Designing a minibinder against a Bacteroidales RHS protein

The starting design is an 80-residue helical minibinder that sits against strands and loops of its target, an RHS repeat-associated core domain-containing protein from Bacteroidales.

Target sequence, possibly a single domain: MAWVDPLAEKHFNISLYTYCFDNPINVIDPDGKDGVYIAFPDYKISTPIGKIGNLSHAGVLLINKQGVTKYYEYGRYDPEGRGTVRTIPIPDIVIGKDGTPTEKSLNNTLRVISDKAGHGGKIEGAYIKSDKFQEMKNYTESKKKENSNPKREKYSLTSNNCGTFATDVLKQDPEVKKKSPTIIDPRPNSIVKEYQNKFSTIRYEPTK

Starting design: MTLKEFIKKLISAVNKDPSKETYRKAVRELKEYLLENIDVDPDDIEFLVEALEFIWDFLGPKEGIEVFKEALQDIYEMHQ

Predicted structure:
Amino acid sequence: MAWVDPLAEKHFNISLYTYCFDNPINVIDPDGKDGVYIAFPDYKISTPIGKIGNLSHAGVLLINKQGVTKYYEYGRYDPEGRGTVRTIPIPDIVIGKDGTPTEKSLNNTLRVISDKAGHGGKIEGAYIKSDKFQEMKNYTESKKKENSNPKREKYSLTSNNCGTFATDVLKQDPEVKKKSPTIIDPRPNSIVKEYQNKFSTIRYEPTK
Amino acid sequence: MTLKEFIKKLISAVNKDPSKETYRKAVRELKEYLLENIDVDPDDIEFLVEALEFIWDFLGPKEGIEVFKEALQDIYEMHQ
């Protein structure tokens, strides 16, 4: 929807004009919005030798107040086995009048995430309200800059994996960190269940 | 020994004795076979070994053996 609709001339006094001309750019970024722990339970890890199931895969989706999205993953994407951050272009989300994503736009964004990062499989997610979008984004961008560091940490299924990265991003919000469960099983499909128990659940089922 | 014969050997061993010792031995033998017989980066072989041992440690013998067998079948299909 045109948030501010210049074609709706009954809104001739509408704040779009005021907003566009009188609004200082610094006002447009009120506190961040939300983060989503994304898991792909049916994901098989591919290697040049073969595929490995039952470990799943994870990423983190960040959403600001305007619905702008950033999606990040951490994986063994480097030839020397070092942990590597990647980002994937995905659709922005439409924020409804109640301040939450519309169901249609969230589902569409999850579908694209599944296609590009999840092999078209289902998603289990934990939706986490936060006002620390910028802190989470800063953390992920800092980790992404580490991609050029040849001495960076190696990827490890038990201690430095796609799931632990996603939770580390979300824990940049101290309230999320305080509420976060203790994780014993570091598999993403196990982590997401623990987070769903503490936060809100979202799901995507492919139509196939 | 062919890849097919080797995989059958490993599956038979873990089915006969689903103990941690037998499993770890089977994973070691798989690692050695792959290093000698498949032209793949040794770091990828180490990652596979880490994954198989992790699966056993967290899932136990029943699910761990099933994932192991699936991985062996996939290796066979990819490298035969």
């Amino acid at each position: 929807m045109a948030w501010v609709d210049p074609l709706a001339e009954k809104h001739f006094n509408i704040s779009l004009y005021t907003y566009c001309f009188d609004n200082p750019i610094n006002v447009i970024d009120p506190d961040g919005k939300d983060g989503v722990y994304i898991a792909f339970p049916d994901y098989k890890i591919s290697t040049p030798i073969g595929k490995i199931g039952n470990l799943s895969h994870a990423g983190v989706l960040l959403i600001n107040k305007q619905g702008v999205t950033k999606y990040y993953e951490y994986g063994r994407y480097d030839p020397e086995g070092r942990g590597t951050v990647r980002t994937i272009p995905i659709p922005d989300i439409v924020i409804g009048k109640d301040g939450t994503p519309t169901e249609k736009s969230l589902n569409n964004t999850l579908r694209v995430i599944s296609d590009k990062a999840g092999h078209g499989g289902k998603i289990e997610g934990a939706y986490i309200k936060s006002d620390k979008f910028q802190e989470m984004k800063n953390y992920t961008e800092s980790k992404k800059k580490e991609n050029s560091n040849p001495k960076r940490e190696k990827y490890s299924l038990t201690s430095n994996n796609c799931g632990t990265f996603a939770t580390d991003v979300l824990k940049q919000d101290p309230e999320v960190k305080k509420k976060s469960p203790t994780i014993i099983d570091p598999r993403p499909n196990s982590i997401v269940k623990e987070y769903q128990n503490k936060f809100s659940t979202i799901r995507y089922e492919p139509t196939k | 020994m062919t890849l097919k014969e080797f995989i059958k050997k490993l599956i038979s061993a873990v089915n006969k004795d689903p103990s941690k010792e037998t499993y770890r031995k089977a994973v070691r033998e798989l690692k050695e076979y792959l290093l000698e017989n498949i032209d793949v980066d040794p770091d990828d072989i180490e990652f596979l070994v880490e994954a198989l041992e992790f699966i056993w440690d967290f899932l136990g013998p029943k699910e761990g053996i099933e994932v192991f067998k699936e991985a062996l079948q996939d290796i066979y299909e990819m490298h035969q």

The binder's third helix supplies most contacts, reaching from target Arg76 across Ile52, Leu55 and Leu157 to Pro186. Its fourth helix hydrogen-bonds to the target backbone and helps surround target Ile49.

All structures and binding effects here are computed rather than measured. Each variant is built on and compared with the current lead, the best design so far. Changes always refer to binder residues.

1. Problem: Rate A51K: is it predicted to help, hurt, or be neutral? Solution: It hurts. Binder Ala51 rests against target Ile52, whereas the lysine variant cannot be placed reliably on the target. A charge is probably unwelcome on this nonpolar surface.

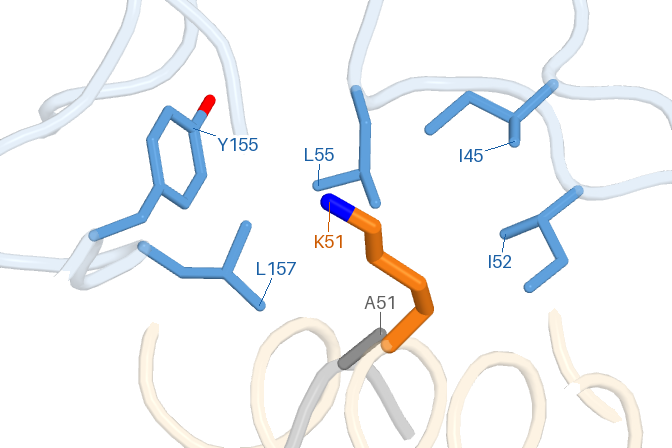
A51K is shown with the old side chain in gray, the new one in orange, and target Ile45, Ile52, Leu55, Tyr155 and Leu157 in blue. In every panel, a dashed line is a polar contact in that particular model; the discussion ignores those that don't recur across predictions.

2. Problem: Does E50D disrupt the binder's predicted association with the target? Solution: No, association is about the same. Binder Glu50 lies against target Leu157 and hydrogen-bonds to its backbone, while the shorter aspartate only grazes it. That bond seems to contribute little, and Glu50 stays.

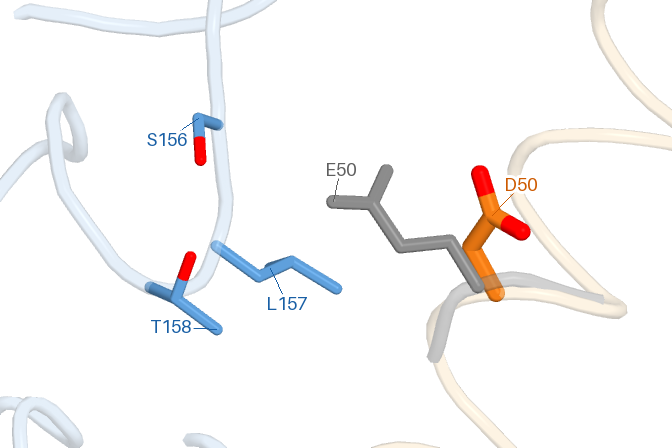
E50D is shown beside target Ser156, Leu157 and Thr158.

3. Problem: Weaker or stronger: predicted binding with A51M? Solution: Stronger. Alanine reaches only target Ile52, but methionine also meets target Ile45, Leu55 and Leu157. Its flexible, nonpolar chain appears to fill a hydrophobic hollow. This variant becomes the current lead.

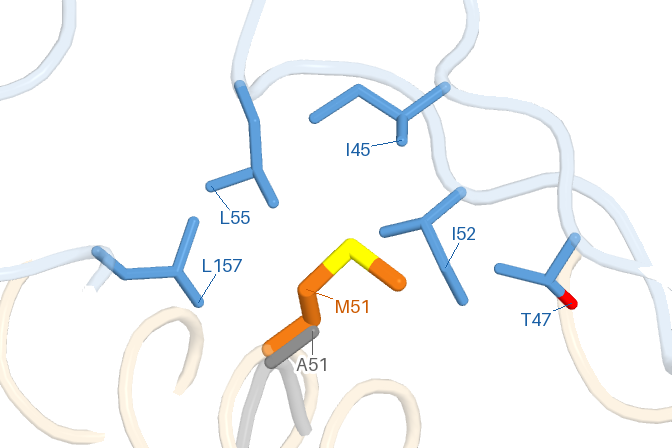
A51M is shown among target Ile45, Ile52, Leu55 and Leu157.

4. Problem: Should we expect D44E to be a downgrade from the current lead? Solution: No, an upgrade, and it is carried forward. Both acids touch target Pro48 and form a salt bridge with target Arg76. Glutamate is one carbon longer, but the contacts do not explain the gain.

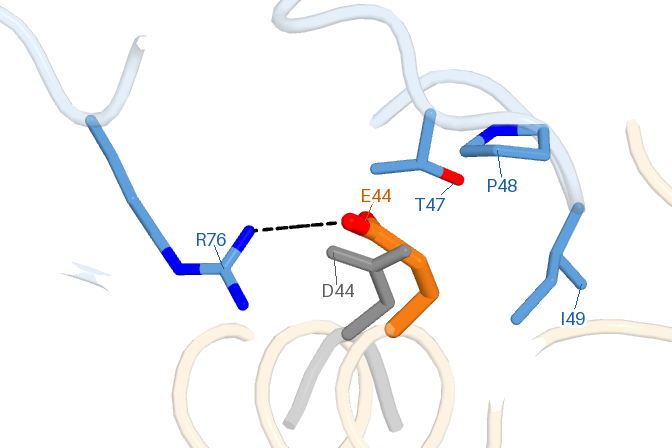
D44E is shown near target Pro48 and Arg76.

5. Problem: Is F54W predicted to help, hurt, or make no difference? Solution: It hurts. Binder Phe54 nestles among target Leu55, Leu157, Thr158, Pro186 and Arg187, of which tryptophan keeps only Leu157 and Thr158. The larger ring probably cannot settle into the same space.

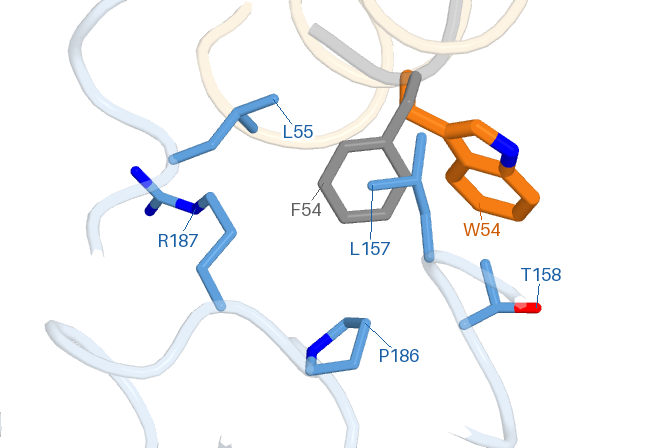
F54W is shown with target Leu55, Leu157, Thr158, Pro186 and Arg187.

6. Problem: Does L59N disrupt the modelled association? Solution: No, it is essentially unaffected. Packing against target Asn54 gives way to a hydrogen bond with the same residue, apparently an even trade. The current lead keeps Leu59.

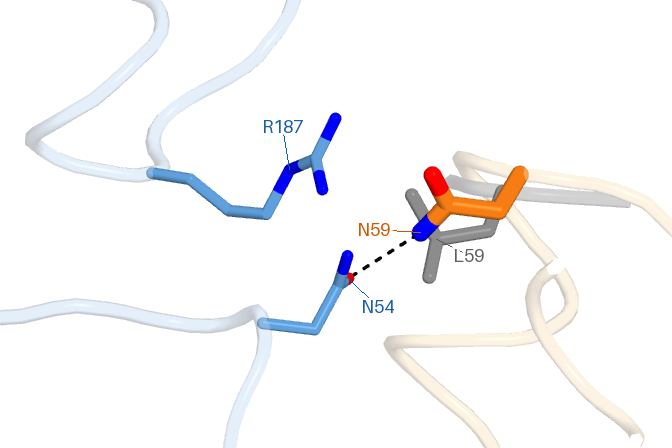
L59N is shown beside target Asn54 and Arg187.

7. Problem: Weaker or stronger: computed binding with L48W+F58H? Solution: Neither, so the pair is set aside. Binder Trp48 keeps target Ile49 but trades Ile52 for Thr47, while binder His58 keeps target Asp185 but trades Pro186 for Arg187. Binder Glu70 gains a salt bridge to target Lys44, and binder Leu34 and His79 stop packing against target Ile49. Gains and losses may cancel.

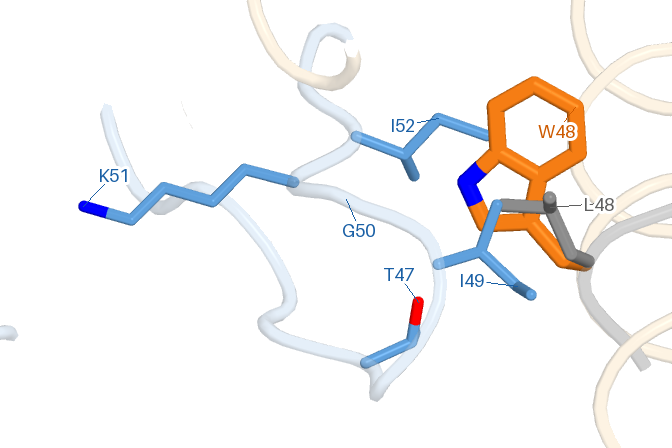
L48W is shown near target Thr47, Ile49 and Ile52.

8. Problem: Should E44K+D74I be considered a predicted downgrade? Solution: Yes, a large one. In the current lead, binder Glu44 pairs with target Arg76 and binder Asp74 with target Lys44. The variant removes both acids and has no dependable docked position. Repulsion between the new lysine and target Arg76 is plausible, but neither change can be blamed alone.

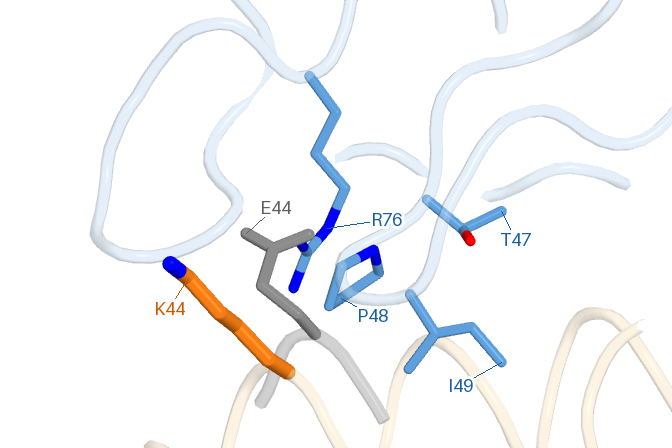
E44K is shown near target Pro48 and Arg76.

9. Problem: Rate the predicted effect of L48F+F58M: helps, hurts, or neutral? Solution: It helps, and both changes join the current lead. Binder Phe48 keeps leucine's contacts with target Ile49 and Ile52 and adds Thr47 and Gly50. Binder Met58 retains target Asp185 and exchanges Pro186 for Arg187, while binder Asp74 loses its salt bridge. The ring's broader coverage may account for the gain, though the two changes are not tested separately.

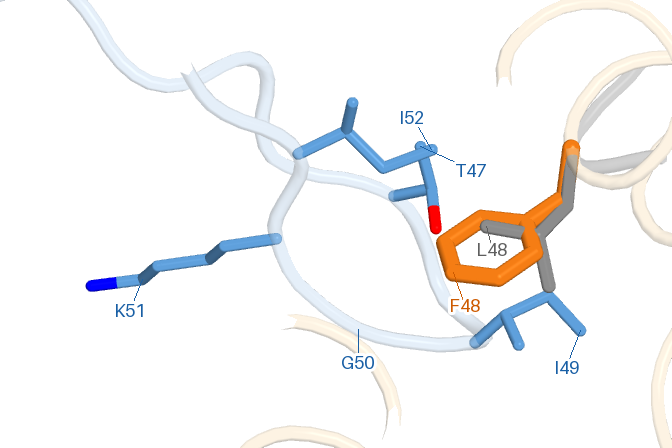
L48F is shown against target Thr47, Ile49, Gly50 and Ile52.

10. Problem: Is F54A expected to disrupt association? Solution: Yes, severely. Phenylalanine spans the target from Leu55 to Thr158 and Pro186, whereas alanine merely brushes target Leu157. Binder Phe47 and Ile55 also lose target Leu157 and Leu55, respectively. New contacts, including a hydrogen bond from binder Glu63 to target Asn54, apparently cannot replace the ring.

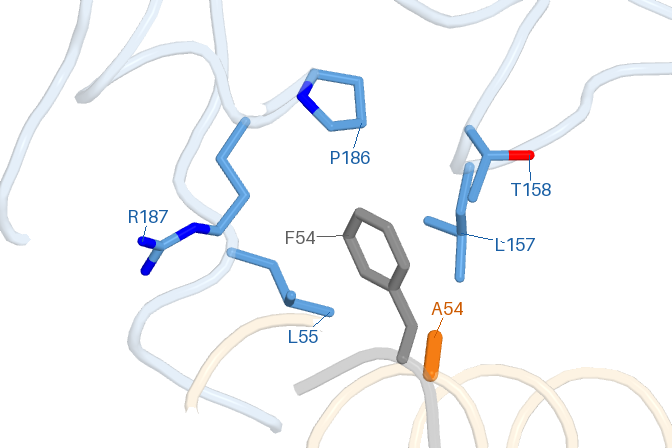
F54A is shown with target Leu55, Leu157, Thr158, Pro186 and Arg187.

11. Problem: Weaker or stronger: modelled binding with F48L+M51A? Solution: Much weaker. Both positions return to their starting residues. Binder position 48 gives up target Thr47 and Gly50, and position 51 gives up target Ile45, Leu55 and Leu157. Binder Phe47 picks up target Thr47 and Ile52, but the smaller side chains together probably leave the interface underfilled.

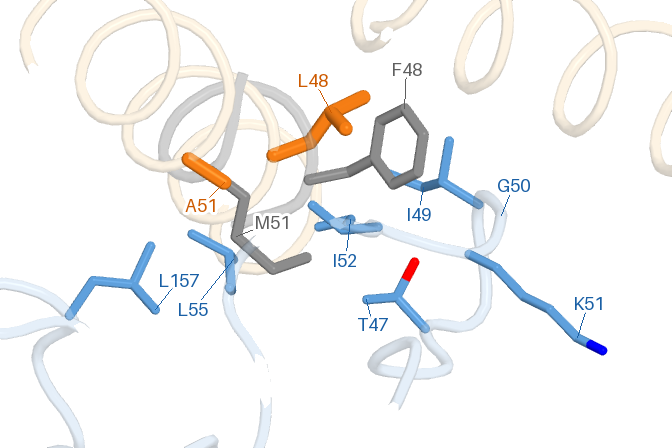
F48L+M51A is shown with target Thr47, Ile49, Ile52, Leu55 and Leu157.

12. Problem: Do the predictions make V40M+I75M a downgrade? Solution: Yes, a downgrade. Like the residues they replace, both methionines touch target Ile49, and binder position 40 still meets target Pro48. Elsewhere, binder Phe48 loses target Thr47 and binder Ile55 gains target Asn54. These small shifts offer no clear explanation.

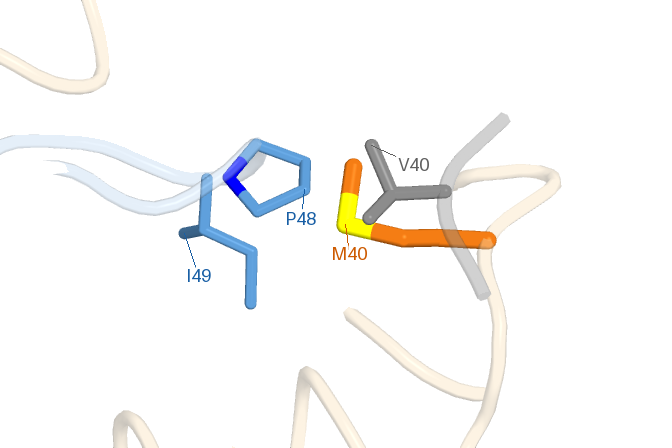
V40M is shown beside target Pro48 and Ile49.

13. Problem: Is F47W+D74S predicted to help, hurt, or be neutral? Solution: It helps, and this variant becomes the current lead. Binder Trp47 meets target Arg76, Tyr155 and Leu157, as phenylalanine does. Where binder Asp74 only skims target Lys44 and Lys51, serine settles against Lys51 and hydrogen-bonds to its backbone. Binder Met78 also gains target Pro48. The broader ring, the new bond or both could be responsible.

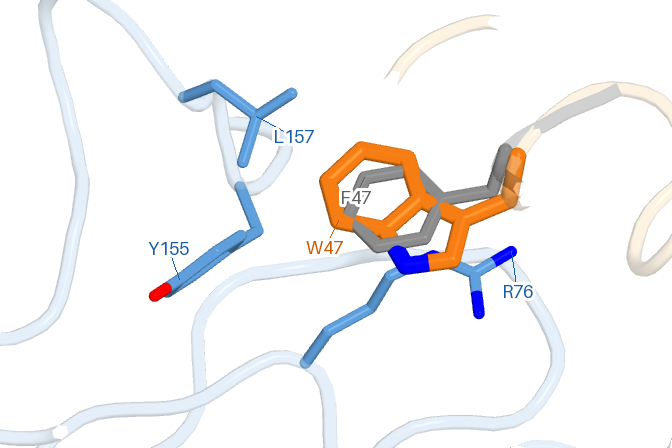
F47W is shown among target Arg76, Tyr155 and Leu157.

14. Problem: Does M51Q disrupt the computed association? Solution: Yes, greatly. Glutamine keeps target Ile52 and Leu157 but loses Ile45 and Leu55, and binder Trp47 parts from target Tyr155. Glutamine is close to methionine in length, which suggests that this hollow needs nonpolar character as well as reach.

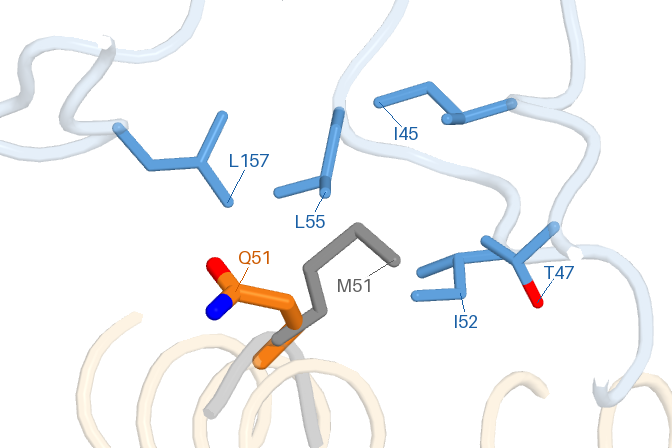
M51Q is shown among target Ile45, Ile52, Leu55 and Leu157.

15. Problem: Weaker or stronger: expected binding with I55V? Solution: Neither. The shorter valine holds on to target Leu55 but lets go of target Ile52, perhaps at little cost because other binder residues cover it. The current lead keeps Ile55.

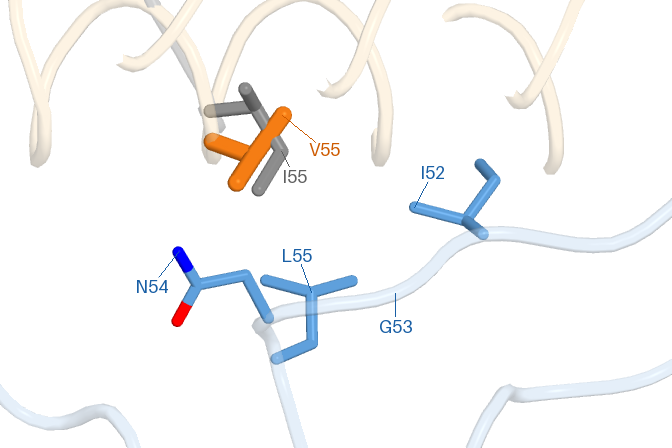
I55V is shown near target Ile52 and Leu55.

16. Problem: Should we count E44D as a predicted downgrade? Solution: No, essentially a lateral move, and binder Glu44 stays. Aspartate still touches target Pro48 but loses the salt bridge to target Arg76. Glutamate's advantage in variant 4 thus seems to depend on the surrounding interface, which has since changed.

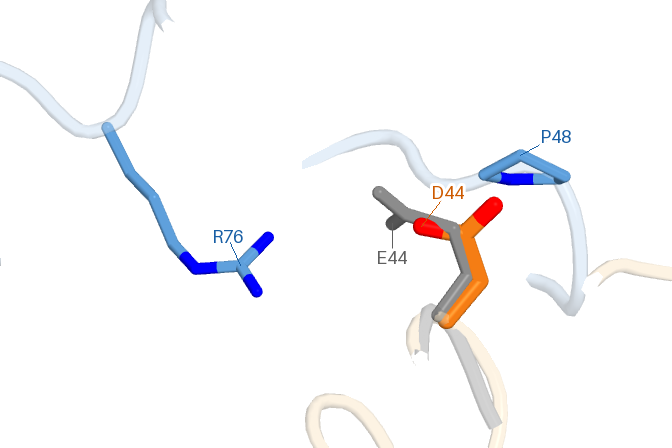
E44D is shown beside target Pro48 and Arg76.

17. Problem: Rate the modelled effect of A71L: helps, hurts, or neutral? Solution: It hurts badly. Binder Ala71 hardly reaches target Lys51 and Ile52. Leucine presses against Ile52, and binder His79 gains packing with target Ile49, but binder Glu44, Leu52 and Ser74 lose theirs with target Pro48, Ile52 and Lys51, respectively. The extra bulk may wedge the surfaces apart.

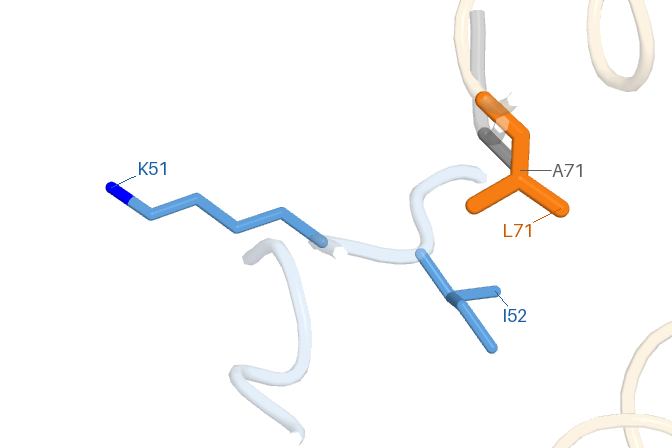
A71L is shown beside target Lys51 and Ile52.

18. Problem: Is L59Q predicted to disrupt association? Solution: No, association is much the same, and the current lead stands. Glutamine replaces leucine's packing against target Asn54 with a hydrogen bond and also reaches target Arg187. The bond may only repay the cost of taking polar groups out of water.

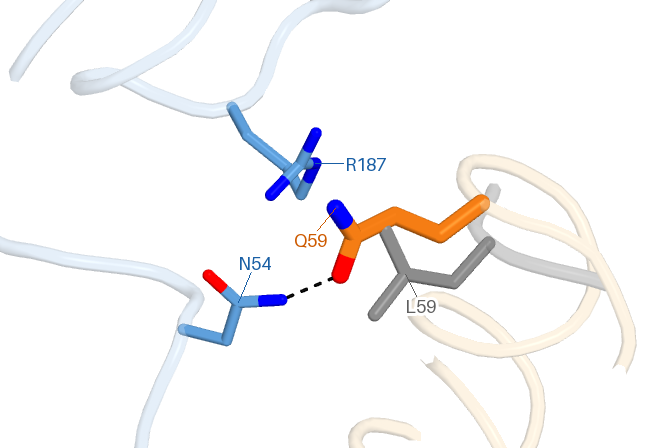
L59Q is shown near target Asn54 and Arg187.

The best design overall is variant 13, which carries D44E+F47W+L48F+A51M+F58M+D74S. It is predicted to bind far better than the start, with a confidently modelled interface.

Final design: MTLKEFIKKLISAVNKDPSKETYRKAVRELKEYLLENIDVDPDEIEWFVEMLEFIWDMLGPKEGIEVFKEALQSIYEMHQ

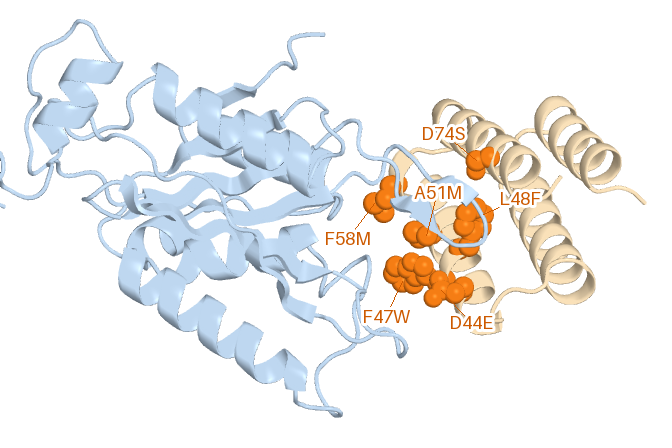
The final complex is shown with the target in pale blue, the binder in pale orange, and side chains that differ from the start as orange spheres.

The predictions favor a closely fitted hydrophobic face on the binder's third helix. Methionine at position 51 fills the space among target Ile45, Ile52, Leu55 and Leu157, and phenylalanine at 54 bridges the target loops bearing Leu55, Leu157 and Pro186. Binder Phe48 with Met58, and Trp47 with the hydrogen-bonding Ser74, are favored as pairs. An acid suits binder position 44, facing target Arg76, while binder positions 50, 55 and 59 tolerate the alternatives tried.

On the binder, the predictions argue against lysine or glutamine at 51, a much smaller or larger residue at 54, and leucine's bulk at 71. They also disfavor putting methionines at both 40 and 75, or combining lysine at 44 with isoleucine at 74.